The surface covered by this 80-residue minibinder lay on the bacterial L-ribulose-5-phosphate 3-epimerase UlaE. It comprised a strand near the start of the target chain, the neighboring helix, and parts of the strand and helix at the chain's far end.

Target sequence: MPYLAFHAGFIDHTDAEYARKFYDRMKYLADAAAKKKVTVLMETGQETAQELKMFLEEMKHPALAVNFDPANMILYDKGIPAEAVRTLAPWVKHLHVKDAIRTTQPGQWGSEVPWGEGQVNSNNSFLKALKEIGFQGTMCIEREAGEKRLEDIALAVSRLRKA

Starting binder: MRRLELVFDEDGNIVEMRDEEGPIPLSAEAGEHVEVRQVGPGRFVIVYDPKDREAVRAVIEVIRDVYRQWREEDRRERRR

All structures and binding effects were computed rather than measured, and may be mistaken. Each round altered the reference, meaning the best design up to that point.

Round 1 combined E32→P in a binder loop with V66→A in its helix. Neither old residue had assignable contacts, because the starting binder could not be placed reliably. The predicted binding verdict was favorable, and both replacements were kept. P32 formed a backbone hydrogen bond with target Y3, and A66 rested against target L29. A stiffer loop or a smaller helix side chain may have allowed the fit.

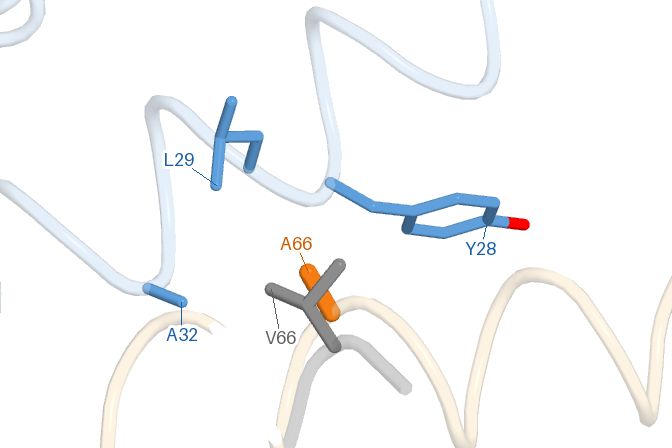
V66→A beside target Y28, L29 and A32, with the old side chain gray, the new one orange and target residues blue. Each close-up shows one of several predicted models, with close polar atoms joined by dashes; some don't hold up in repeat predictions, and the text doesn't count them.

Round 2 introduced V59→S and I63→Y at helix positions that touched target L4 and F6, respectively. Modelled affinity came out far behind the reference, and no dependable pose remained. Polar serine and bulky tyrosine could each have disturbed this hydrophobic patch.

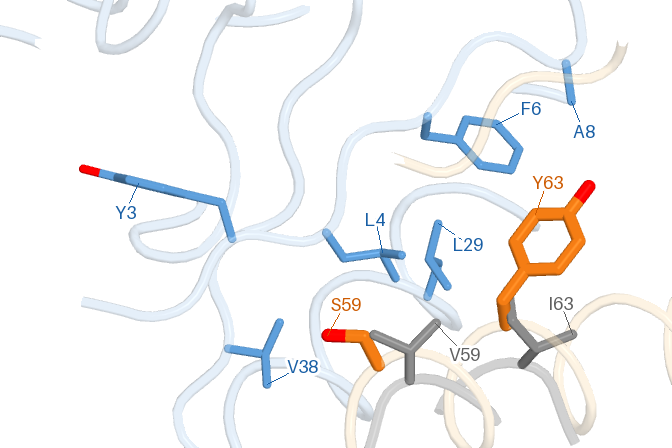
V59→S and I63→Y with target L4, F6 and L29.

Round 3 paired P32→Y with V62→E. The proline had bonded to the backbone of target Y3, while the helix valine nestled among target L4, A32, A33, K36 and V38. Predicted association seemed to deteriorate. The binder's placement became uncertain, plausibly because a charge had entered a largely nonpolar pocket, though the tyrosine may have contributed.

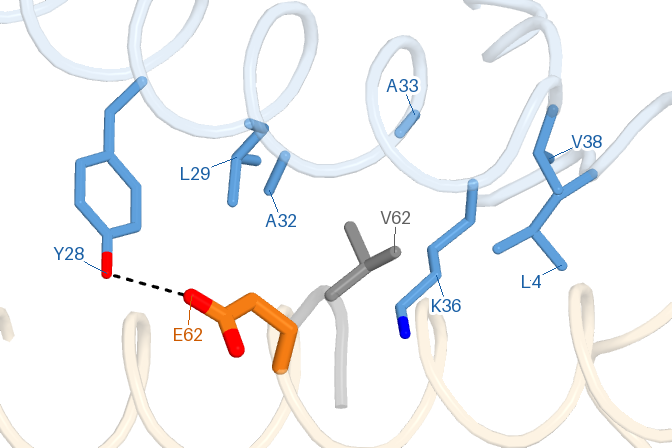
V62→E among target L4, A32, A33, K36 and V38.

Round 4 made V36→Q and Q69→I. Strand residue V36 had contacted target L4 and F6 and shared backbone hydrogen bonds with target A5 and H7; helix residue Q69 lay against target Y28. The computed verdict was a loss, with no reliable complex. Glutamine may have suited the hydrophobic strand position poorly, but its effect was not isolated.

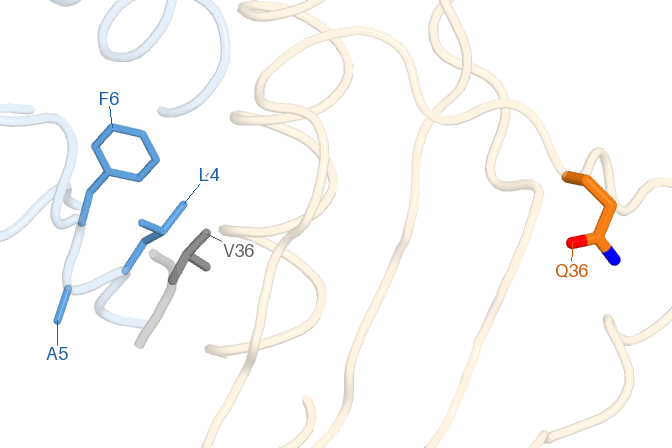
V36→Q, superimposed on the earlier pose, with target L4, A5 and F6.

Round 5 tested F44→M, at a strand position grazing target F6, and D74→E, at a helix position salt-bridged to target R25. Against the reference, predicted binding was much weaker. The variant could not be positioned with confidence, and the old contacts did not readily explain so large an effect from conservative replacements.

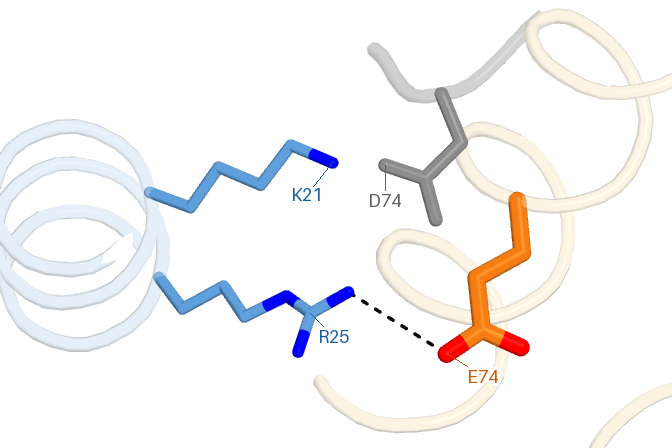
D74→E with target K21 and R25.

Round 6 brought M1→I and V34→L into the binder's strands. M1 had no persistent contact, whereas the V34 backbone paired with target Y3 and A5. This binder was expected to bind far more weakly than the reference, and its pose was unresolved. Leucine favors strands less than β-branched valine does, which may have undermined the pairing.

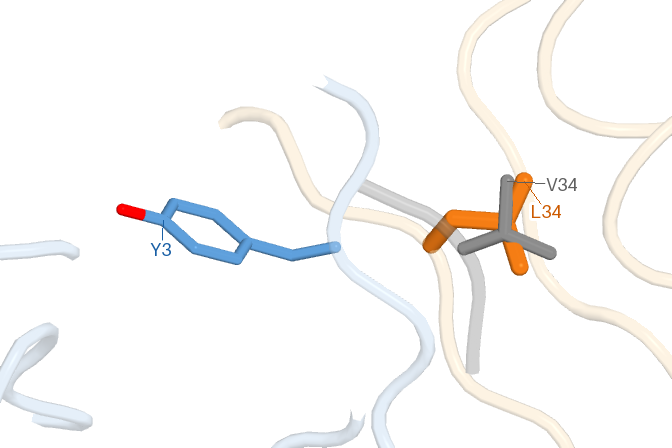
V34→L, superimposed on the earlier pose, with target Y3.

Round 7 altered the helix with I63→M and E77→D. I63 had leaned on target F6, and E77 had formed salt bridges with target R20 and K21 while lying near the like charge of target E17. The computed verdict was strongly unfavorable, leaving no trustworthy pose. Flexible methionine might have packed less snugly, or the shorter acid might have fallen short of its partners.

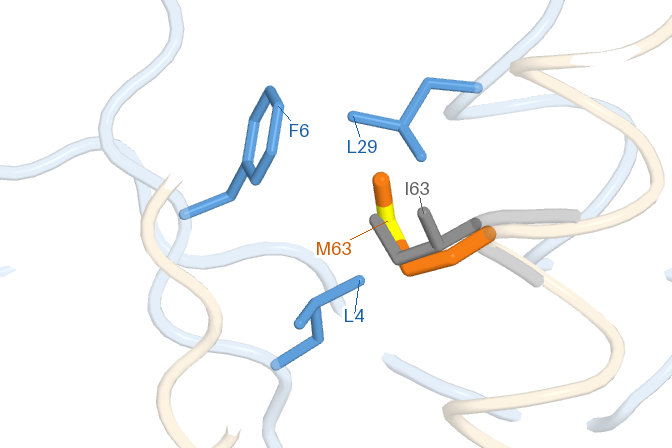
I63→M with target L4, F6 and L29.

Round 8 joined P32→G, at the loop position bonded to target Y3, with Q38→E, at a strand position brushing target H7. Predicted affinity came out ahead, and this variant became the reference. The pose shifted: G32 only skimmed target Y3, and E38 formed a salt bridge with target R25. Binder P25 met target E144, binder A28 gained a backbone bond to target I141, and binder E73 hydrogen-bonded to target Y28, while binder H33 left target H94. The new charge pair, a more flexible loop, or both could have been responsible.

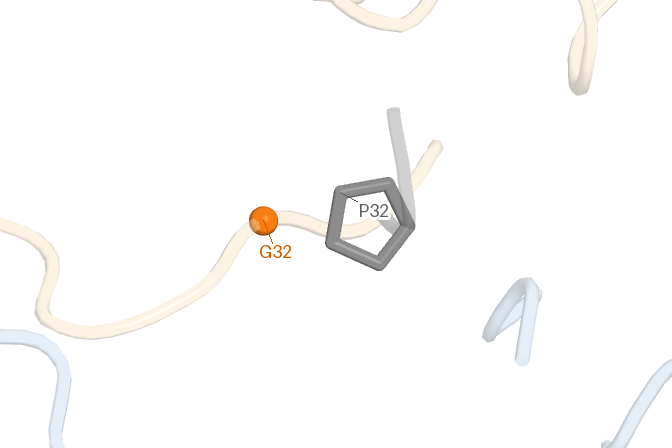
P32→G, with the old binder superimposed on the new pose.

Round 9 made A30→K alone, where the binder loop had a backbone hydrogen bond with target M139. Association seemed to weaken in the model. K30 only grazed target P2, and the contacts of binder P25 and A28 with target E144 and I141 disappeared. The long, charged side chain probably displaced this stretch of loop.

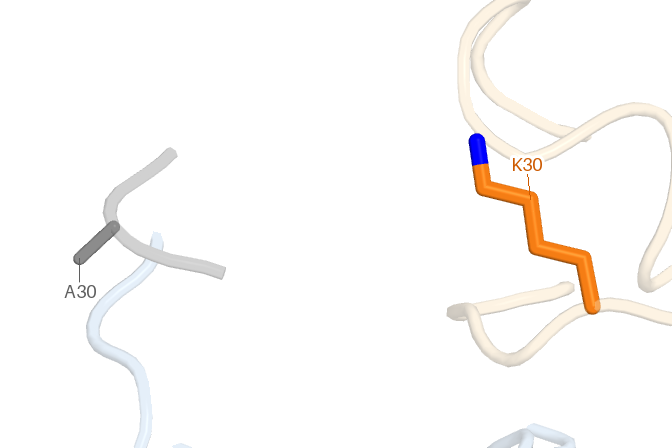
A30→K, with the old binder superimposed on the new pose.

Round 10 combined A28→I and A55→K. The loop alanine had bonded to the backbone of target I141, and the helix alanine had sat against target P2. The predicted verdict was a large loss, and the binder had no dependable placement. Either site may have lacked room for its new side chain.

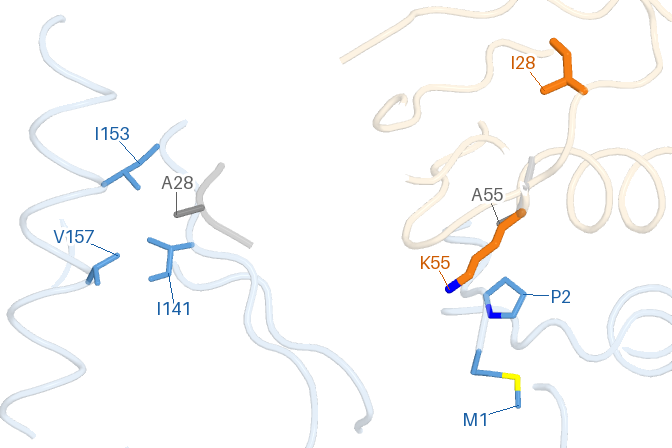
A28→I and A55→K, superimposed on the earlier pose, with target P2, I141, I153 and V157.

Round 11 reversed a helix charge with E77→R, where the glutamate had been salt-bridged to target R20. Relative to the reference, modelled binding was stronger, and the replacement was retained. R77 paired with target D24, although it lay near the positive target residues R20 and K21. Arginine's reach to the acid apparently outweighed that repulsion.

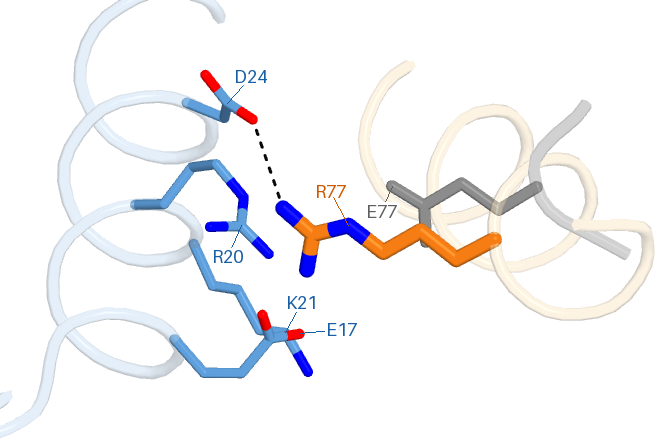
E77→R with target E17, R20, K21 and D24.

Round 12 applied V36→T and D74→Q. V36 still touched target L4 and F6 and paired with target A5 and H7, while D74 now made only glancing contact with target K21. This binder was predicted to bind much more weakly than the reference, with no reliable pose. Threonine resembles valine in shape, so its hydroxyl may have been costly against nonpolar neighbors, though removing the charge at position 74 could also have mattered.

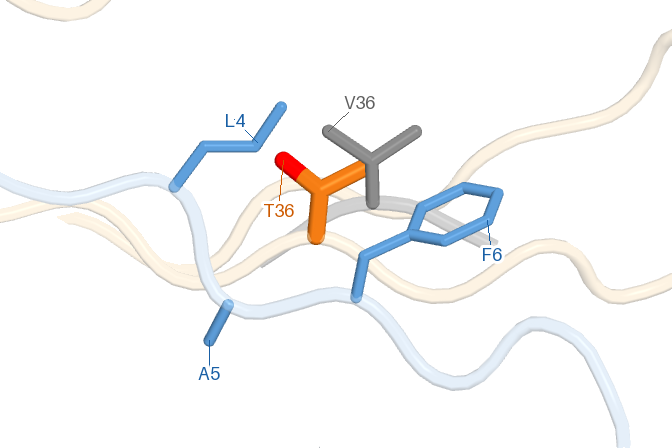
V36→T with target L4, A5 and F6.

Round 13 introduced A28→R and F44→E, replacing the loop residue bonded to target I141 and the strand residue skimming target F6. The predicted verdict was strongly unfavorable. The binder adopted a different pose, in which R28 had no lasting partner and E44 only brushed target A5, F6 and H7. Repulsion from target R161, or the loss of an aromatic group supporting the binder's fold, might have driven the change.

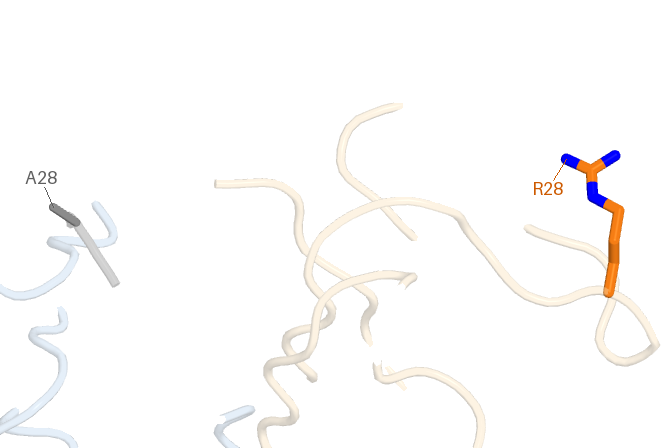
A28→R, with the old binder superimposed on the new pose.

Round 14 paired A28→I, again at the backbone link to target I141, with E35→Y, at a strand position lightly touching target A5 and H7. Computed affinity came out behind the reference. Y35 settled against target A5, but I28 held no stable contact, and binder L26 and R37 parted from target L150 and H7, respectively. Those losses probably outweighed the added packing.

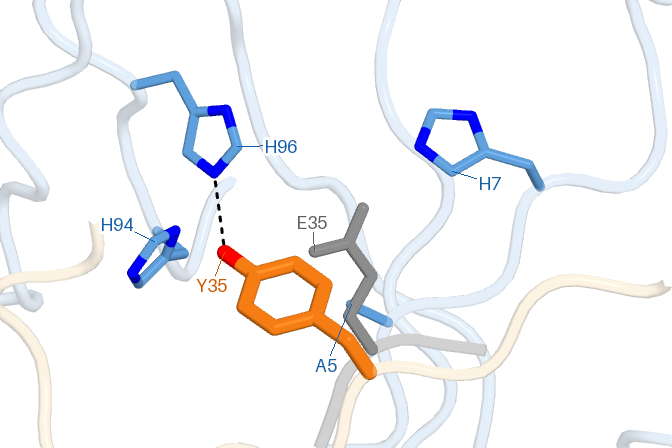
E35→Y with target A5, H7, H94 and H96.

Round 15 made A28→E at the same loop position and H33→V at a strand position resting on target Y3 and A5. Predicted association seemed to improve, and both replacements entered the reference. E28 lay against target V157 and formed a salt bridge with target R161, while V33 contacted target Y3 and H94. Binder E29 lost its contact with target C140. Both the complementary charge and valine's preference for strands were plausible contributors.

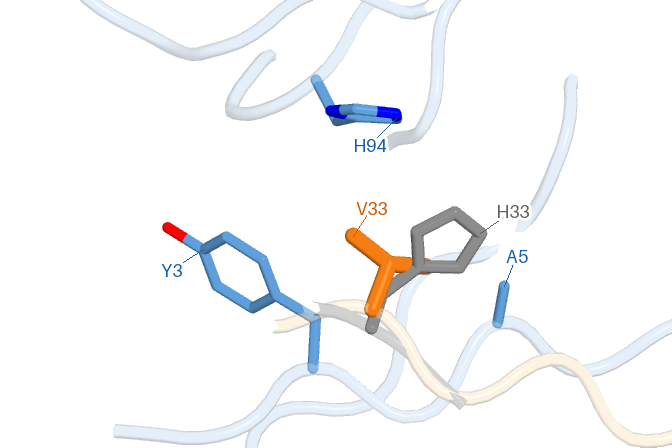
H33→V with target Y3, A5 and H94.

Round 16 tested E28→R and F44→E. E28 had engaged target V157 and R161, and F44 had scarcely reached target F6. The computed verdict was a large loss. In a different pose, E44 lay against target F6 and R28 found no steady partner. Reversing the charge opposite target R161 was a likely cause, but, as in round 13, it could not be separated from F44→E.

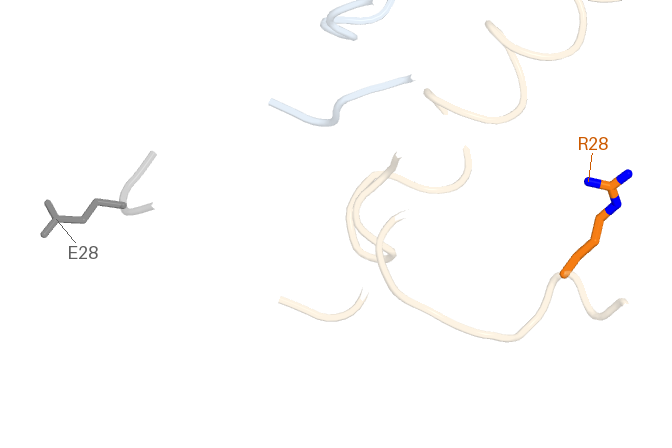
E28→R, with the old binder superimposed on the new pose.

The best design was the round 15 variant, carrying A28→E, E32→G, H33→V, Q38→E, V66→A and E77→R. Its interface was modelled with confidence, and its predicted binding was far better than that of the starting binder.

Final binder: MRRLELVFDEDGNIVEMRDEEGPIPLSEEAGGVVEVREVGPGRFVIVYDPKDREAVRAVIEVIRDAYRQWREEDRRRRRR

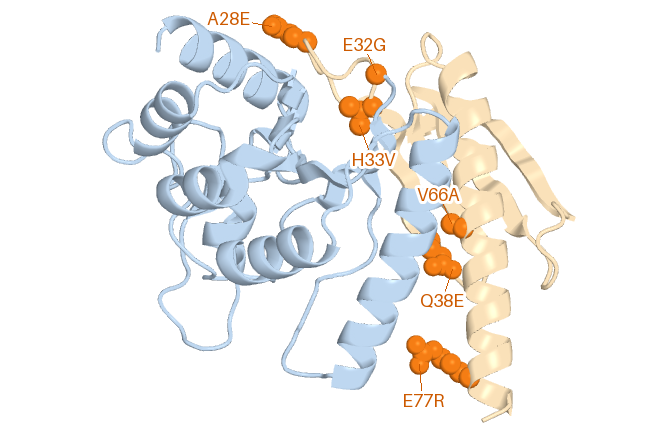
The whole final complex, with the target pale blue, the binder pale orange and side chains that differ from the start as orange spheres.

Overall, the predictions favored a binder whose residues 32, 34 and 36 paired through their backbones with target Y3, A5 and H7, with glycine at 32 and valines at 33, 34 and 36. Alongside that strand, compact nonpolar helix residues V59, V62, I63 and A66 covered the patch around target L4, F6 and L29, and binder W70 lay against target F6, R25 and Y28. At the edges, the preferred design set acids at 28 and 38 opposite target R161 and R25, and arginine at 77 opposite target E17 and D24.

The predictions disfavored lysine in place of the small binder residue A30. They also went against variants with polar residues at 36, 59 or 62, tyrosine or methionine at 63, isoleucine or arginine at 28, or a replacement of F44, although each of those lessons rested on paired replacements.